User: The target is UPF0235 protein D4R76_03440 from Methylococcaceae.

Target sequence: MIRPLDVLVFNIHVQPRASRDEVSGIHGGRIKIRITAPPVDGKANDHLTQFLASEFKVSKRQVVLISGETGRDKRFRIQDPLVIPMWLSDALRQGFIVASK

Starting nanobody, numbered sequentially along the chain: QVQLQESGGGLVQAGGSLRLSCAASERLSSFYVMGWFRQGPGKEREFAAAIDLVYGGTYYADSVKGRFTISRDNDKNTVYLQMNSLKPDDTAVYYCAAQKEYVFGQAANPNEYDYWGQGTQVTVSS

Modelled complex:
């Protein structure tokens, strides 16, 4: 039996100035996300928040940047995600190996 | 207050088996991930195994993969570590730990665990 998540936290590595928004993979326990926004921290963070909100079918207020306001390695929290995106559900189903390094 | 209690440690000959138990003071459904870490003599604490209590995935350090199996019993609020084909290098204090917040991809990272047991000694003689 799968229970609803109250909170989901994950770490991402972001690549700005991409041709499209997409999750490009998972490496070292980080989710690699490409976004079209320029590498200006405020714009990239806002764009990424909107991307994640869309992926999890939640409002922007439910997506919180916890750390990494500057830089490409960021930590996000999703409150009450209603949908688990396919790229995440596939990783969970496969028993993904997570490296601390 | 969450409490985790390990049991099942002891002395065993190389090639033998032990099953560790970690009994939680709360239902397992109140945690998202539970794991086992170990600290051998003169070594740093290292990841051994973890179980995702939401999606069911299991995770193992390369050094124990194929020999250790993590499992759970929701009715007993207990997580187990079955350790087979034990080697002297498996000698360590084994700690149970739990995450109260789901942190994707970080089951091997001890800094992401909120609660820790006191540890149980496993000694593997040659």
């Amino acid at each position: 039996m799968i229970r609803p998540l109250d909170v989901l936290v994950f770490n991402i590595h972001v690549q700005p100035r991409a041709s499209r928004d997409e999750v490009s993979g998972i490496h070292g326990g980080r989710i690699k996300i490409r976004i079209t926004a320029p590498p200006v921290d405020g714009k990239a963070n806002d764009h990424l928040t909107q991307f994640l909100a869309s992926e999890f079918k939640v409002s922007k207020r439910q997506v919180v940047l916890i750390s990494g306001e500057t830089g490409r390695d960021k930590r996000f929290r999703i409150q009450d995600p209603l949908v688990i995106p396919m790229w995440l559900s596939d990783a969970l189903r496969q028993g993904f190996i997570v490296a601390s390094k | 207050q969450v409490q985790l209690q390990e049991s099942g440690g002891g002395l065993v000959q190389a090639g033998g088996s032990l099953r560790l138990s970690c009994a939680a003071s709360e239902r397992l459904s109140s945690f998202y991930v539970m794991g086992w870490f170990r600290q051998g003599p003169g070594k740093e604490r290292e990841f051994a195994a973890a179980i995702d209590l939401v999606y069911g995935g299991t995770y193992y350090a390369d050094s124990v993969k194929g020999r250790f199996t993590i499992s759970r019993d929701n009715d007993k609020n207990t997580v187990y570590l079955q350790m087979n084909s034990l080697k002297p290098d498996d000698t360590a204090v084994y700690y149970c730990a739990a995450q109260k917040e789901y942190v994707f991809g970080q089951a091997a990272n001890p800094n992401e665990y909120d609660y820790w047991g006191q540890g149980t000694q496993v000694t593997v003689s040659s």

Model: All structures and outcomes here are computed predictions, not measurements.

User: Would mutating the binder's F to W at position 104 and G to L at position 105 disrupt predicted binding?

Model: Yes, severely. In CDR3, F104 forms a backbone hydrogen bond with the target's V9 and nestles among its I26, I31, L88, A91 and L92, while G105 grazes its G29 and V98. The variant has no reliable pose. Both replacements add bulk, so crowding is plausible, but either could be responsible.

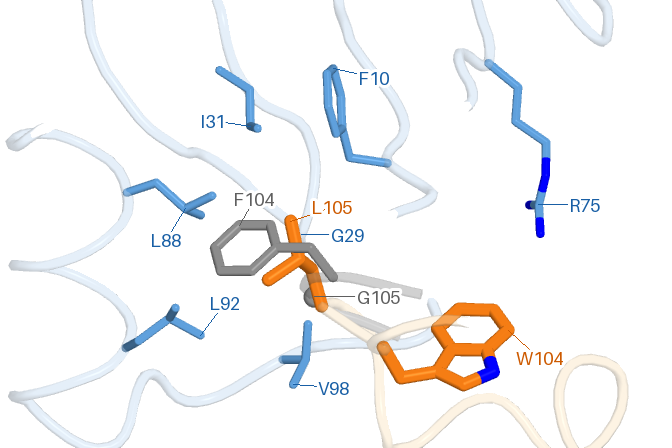
F to W at position 104 and G to L at position 105, overlaid on the earlier pose near the target's G29, I31 and L88, with old side chains gray, new ones orange and target residues blue. In every panel, a dashed line is a polar contact in that particular model; the discussion ignores those that don't recur across predictions.

User: Compared with the starting design, do S to R at position 30 and Y to M at position 59 improve predicted binding?

Model: Yes, it improves. Position 30, in CDR1, only brushes the target's R3 before and after. In CDR2, Y59 lies against the target's G95 through V98, whereas M59 touches just F96 and I97. Flexible methionine may suit that greasy patch, but neither mutation can be credited alone. Both carry forward into the working design.

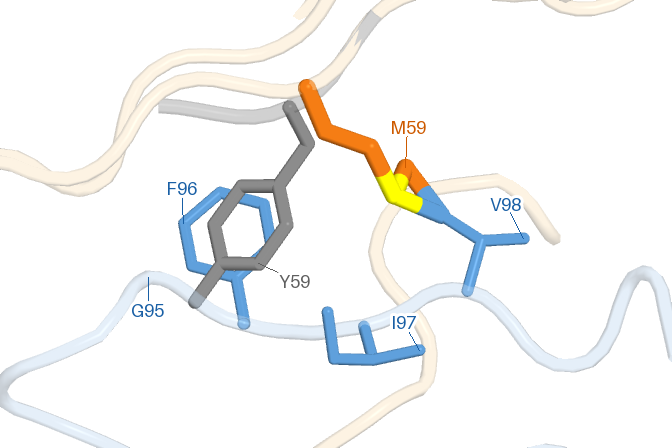
Y to M at position 59, beside the target's G95, F96, I97 and V98.

User: Is the variant with Y to L at position 32 and G to M at position 57 expected to bind worse?

Model: Yes, far worse. Y32 in CDR1 rests on the target's R3 and L5, and G57 in CDR2 skims its G95 and F96. With both replaced, no dependable pose emerges. The lost ring, the added bulk or both could matter.

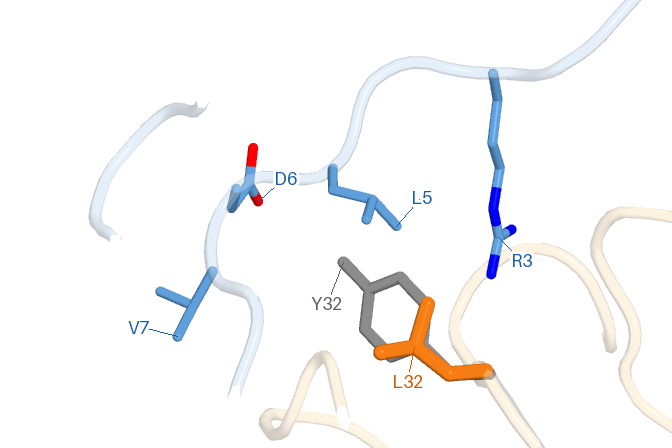
Y to L at position 32, overlaid on the earlier pose near the target's R3, L5 and D6.

User: Rate G to V at position 57 as positive, negative or null for predicted affinity.

Model: Negative, most likely. Valine turns a glancing contact into packing against the target's G95, yet that does not help. Its branched side chain may restrict a loop shape that glycine allows.

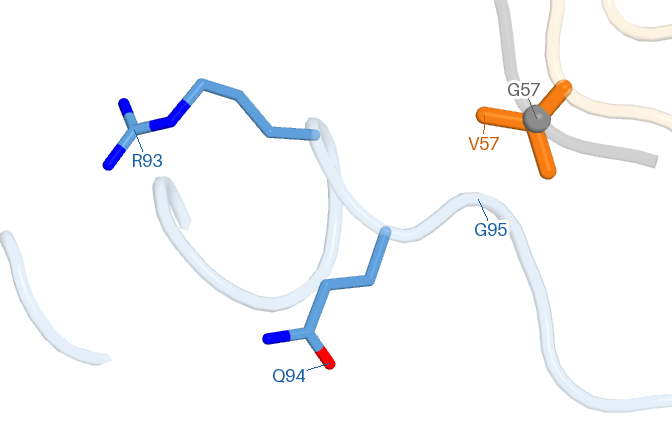
G to V at position 57, near the target's R93, Q94 and G95.

User: Would Y to L at position 55 and F to M at position 104 disrupt modelled binding?

Model: Yes, badly. Y55 in CDR2 and F104 both press on the target's helical L92, and the variant finds no convincing pose. Both replacements are hydrophobic, so flat aromatic shape may matter, though this pair cannot show where.

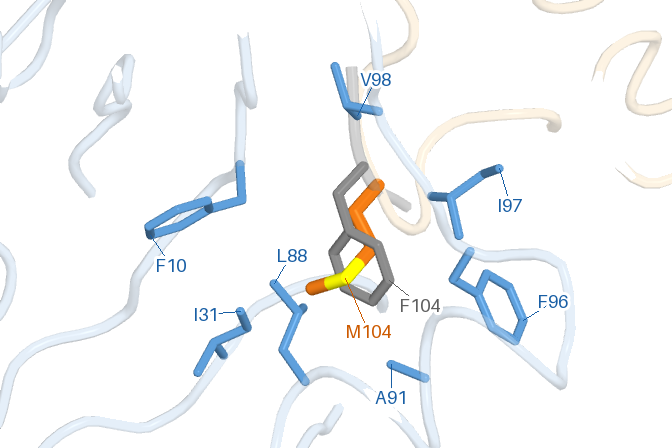
F to M at position 104, near the target's F10, I31, L88 and A91.

User: Does Y to F at position 102 improve predicted binding over the working design?

Model: No, it declines. Either ring at this CDR3 position contacts the target's L5, L8 and L92, and the backbone hydrogen bond to its V9 remains. The binder's M59 and F104 even gain contacts with the target's S100 and A99, respectively. The hydroxyl seems useful, but the contacts do not show why.

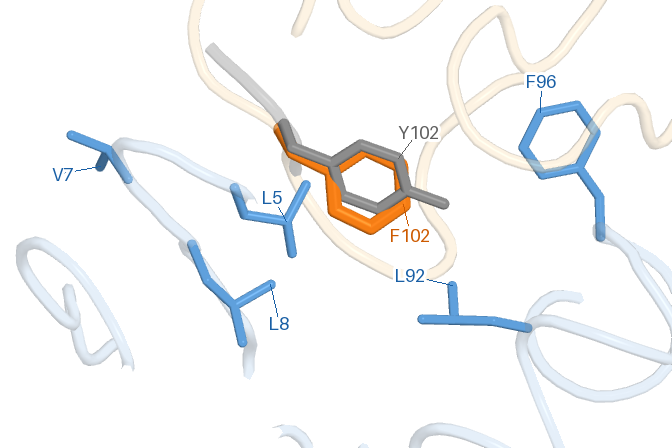
Y to F at position 102, beside the target's L5, L8 and L92.

User: Is the variant with R to W at position 30 and Y to G at position 32 predicted to bind worse?

Model: Yes, worse. R30 had only grazed the target's R3, but Y32 had covered both R3 and L5. Neither replacement keeps a stable contact, and the binder's Y102 also loses the target's L5. Removing the ring is the likelier cause, though the mutations are not separated.

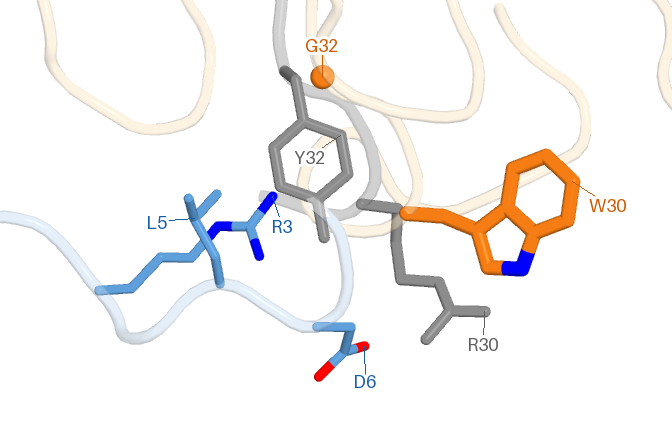
R to W at position 30 and Y to G at position 32, near the target's R3, L5 and D6.

User: How does Y to W at position 55 rate for computed affinity: positive, negative or null?

Model: Probably negative. Tryptophan keeps tyrosine's contact with the target's L92 and also reaches its I2 and L5. Touching more is evidently not enough, and the larger ring may sit less comfortably.

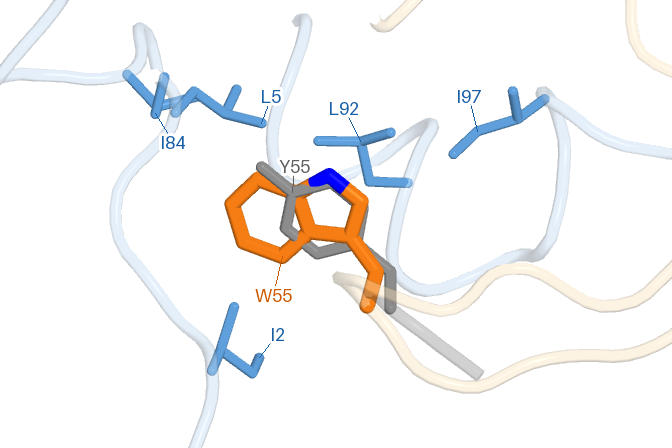
Y to W at position 55, beside the target's I2, L5 and L92.

User: Would F to W at position 104, on its own, disrupt predicted binding?

Model: Yes, drastically. Phenylalanine fits between the target's strand residues I26 and I31 and its helical L88, A91 and L92, whereas tryptophan leaves no trustworthy pose. This mutation suffices without a change at position 105, suggesting the pocket cannot take a double ring.

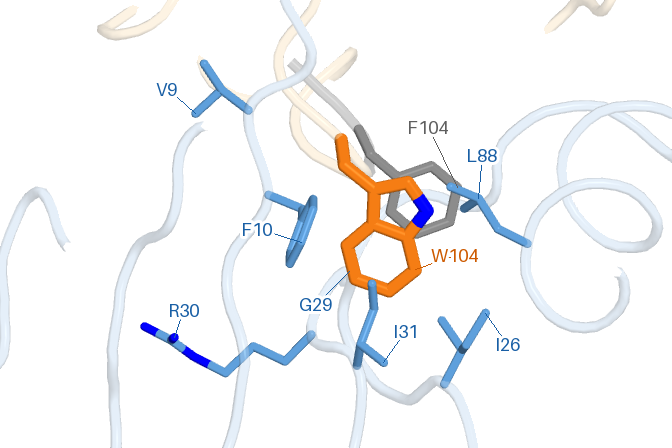
F to W at position 104, overlaid on the earlier pose near the target's I26, I31 and L88.

User: Against the working design, do D to I at position 52 and M to L at position 59 improve modelled binding?

Model: No, it falls sharply. In CDR2, D52 lies against the target's F96, while I52 meets its G95 instead. L59 keeps the target's F96 but loses I97, and the binder's Y102 slips off the target's L5. These branched side chains may shift the binder's seating, but their separate effects are unknown.

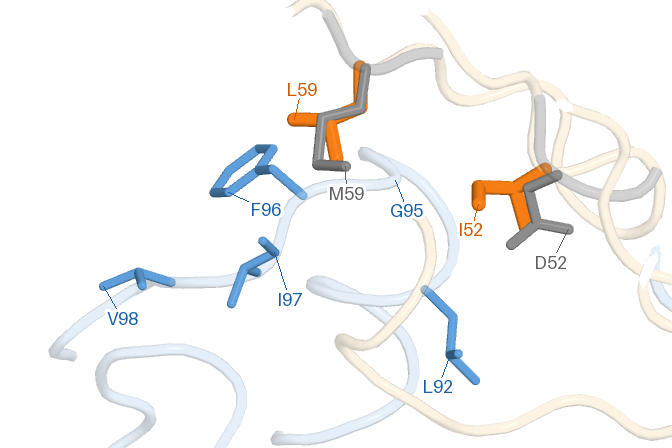
D to I at position 52 and M to L at position 59, near the target's G95, F96 and I97.

User: Is the variant with F to L at position 104 and Q to N at position 106 expected to bind worse?

Model: Yes, much worse. F104 fills the hydrophobic pocket, and Q106, also in CDR3, lightly touches the target's N11, G28 and G29. With both shortened, no credible pose appears. An underfilled pocket is plausible, but asparagine could contribute too.

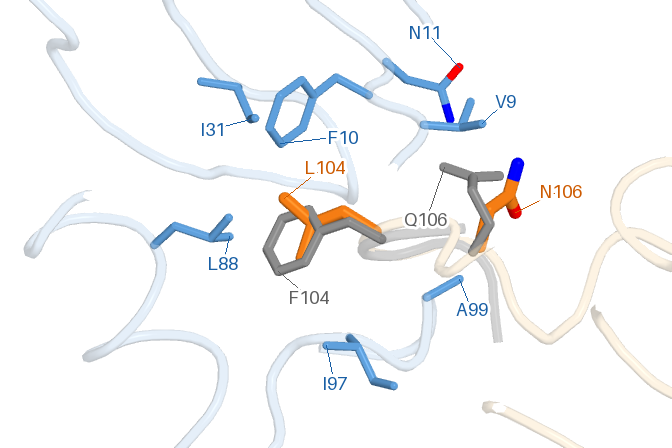
F to L at position 104 and Q to N at position 106, near the target's N11, I31 and L88.

User: Rate Y to R at position 55 as positive, negative or null for predicted affinity.

Model: Strongly negative, most likely. Arginine still touches the target's L92, and the binder's F104 gains the target's I97. A charge probably suits this hydrophobic surface poorly. Since tryptophan also falls short, tyrosine's size and neutrality may both count.

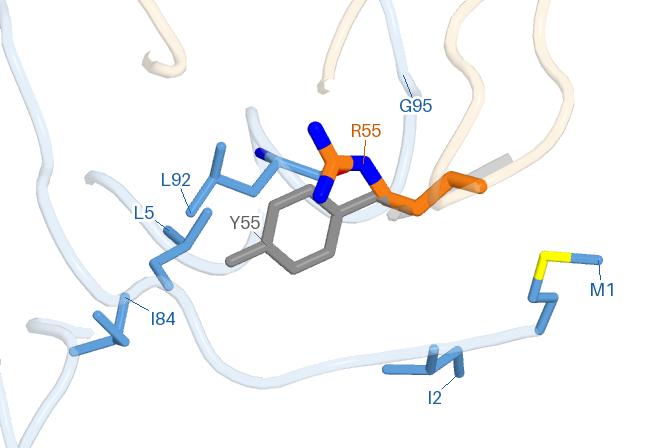
Y to R at position 55, near the target's I2, L5 and L92.

User: Would F to L at position 31 disrupt predicted binding?

Model: No, it enhances it. This CDR1 residue hydrogen bonds to the target's R3 through its backbone, which leucine does equally. The binder's Y32 trades packing on the target's R3 for a hydrogen bond to D6, and the binder's E101 gains contact with the target's V9. The smaller side chain may let the loop settle better. L31 joins the working design.

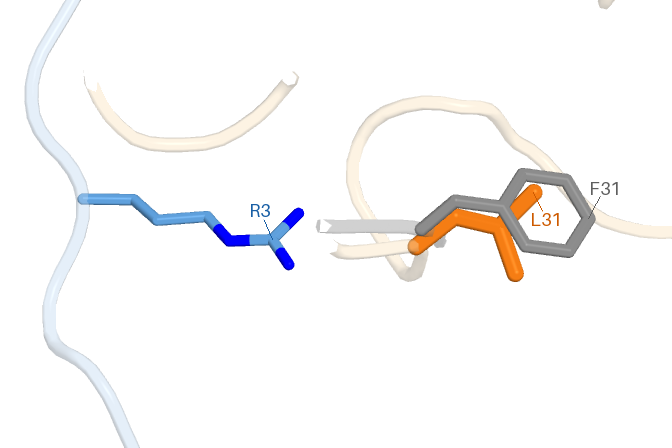
F to L at position 31, beside the target's R3.

User: In this updated working design, does G to V at position 57 improve computed binding?

Model: No, it declines again. Valine leans on the target's F96, which glycine only skims, while the binder's Y32 returns to the target's R3 and loses its bond to D6. Declines in both backgrounds suggest this loop prefers glycine's freedom.

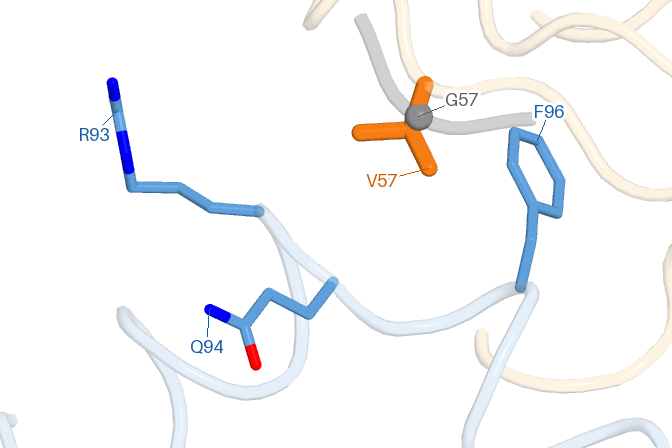
G to V at position 57, near the target's R93, Q94 and F96.

User: Is the variant with Y to F at position 32 predicted to bind worse?

Model: No, about equally. Phenylalanine stays against the target's L5 but loses the hydrogen bond to its D6. That bond therefore looks dispensable, and the ring probably does the useful work. The working design keeps Y32.

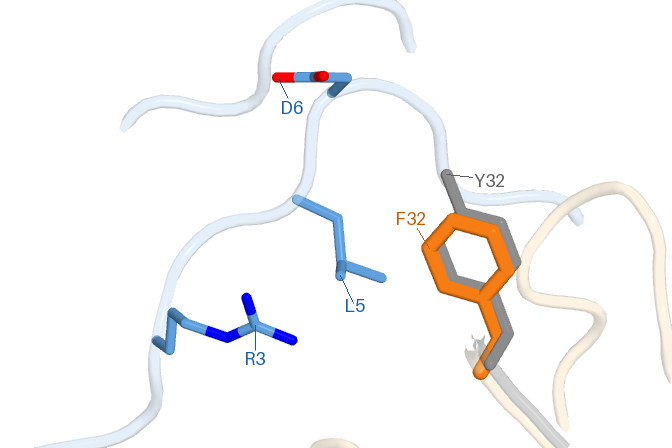
Y to F at position 32, beside the target's R3, L5 and D6.

User: Is G to A at position 105 positive, negative or null for modelled affinity?

Model: Very negative, most likely. G105 makes only faint contact with the target's G29 and A99, yet one added methyl group leaves no reliable pose. There may be no room for it, or the backbone beside the binder's F104 may need a bend that favors glycine.

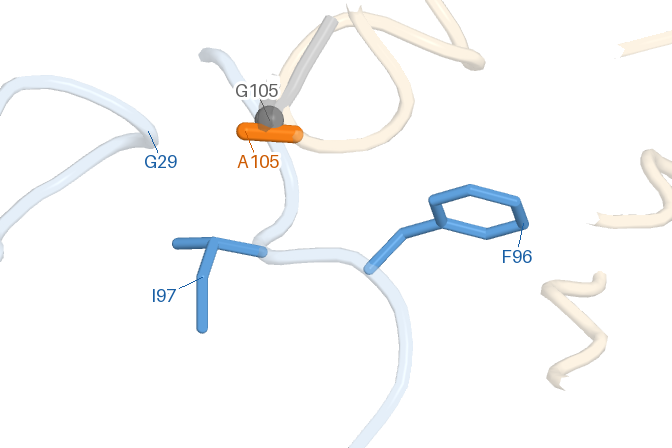
G to A at position 105, overlaid on the earlier pose near the target's G29, F96 and I97.

User: Would F to L at position 104, by itself, disrupt predicted binding?

Model: Yes, it weakens, though a pose survives. Leucine keeps the backbone bond to the target's V9 and contact with its I31 and L88, but exchanges I26, A91 and L92 for F10 and I97. The binder's Y32 shifts from the target's D6 to R3, and the binder's V33 loses the target's F96. Leucine apparently fills the pocket less well than phenylalanine.

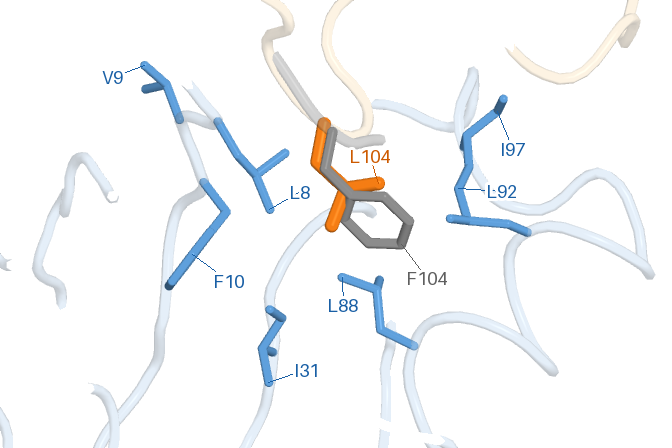
F to L at position 104, among the target's F10, I31, L88 and I97.

User: Which design is best overall?

Model: The one with S to R at position 30, F to L at position 31 and Y to M at position 59. It is predicted to bind far better than the starting design, with moderate confidence in its interface.

Final sequence: QVQLQESGGGLVQAGGSLRLSCAASERLSRLYVMGWFRQGPGKEREFAAAIDLVYGGTMYADSVKGRFTISRDNDKNTVYLQMNSLKPDDTAVYYCAAQKEYVFGQAANPNEYDYWGQGTQVTVSS

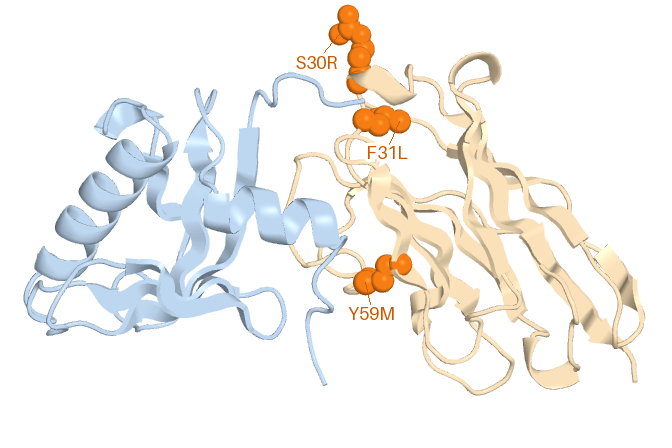
The final complex, with the target pale blue, the binder pale orange and side chains that differ from the start as orange spheres.

User: What does this target want from a binder?

Model: The predictions favor a CDR3 that pairs its backbone with the target's V9 through Y102 and F104, with phenylalanine filling the pocket between the target's strands and helix and glycine following at position 105. The binder's E101 and E112 form salt bridges with the target's R77 and R75, respectively, though no trial tests them.

Around that core, they favor tyrosine or phenylalanine at position 32 against the target's L5, tyrosine at 55 against its L92, glycine at 57 and leucine at 31. The binder's R30 and M59 are supported only as a pair, with M59 and D52 resting on the target's F96.

The predictions argue against enlarging or shrinking the binder's F104, adding side chains at 57 or 105, removing the hydroxyl at 102, and placing tryptophan or a positive charge at 55. They reward a close fit more than extra contact.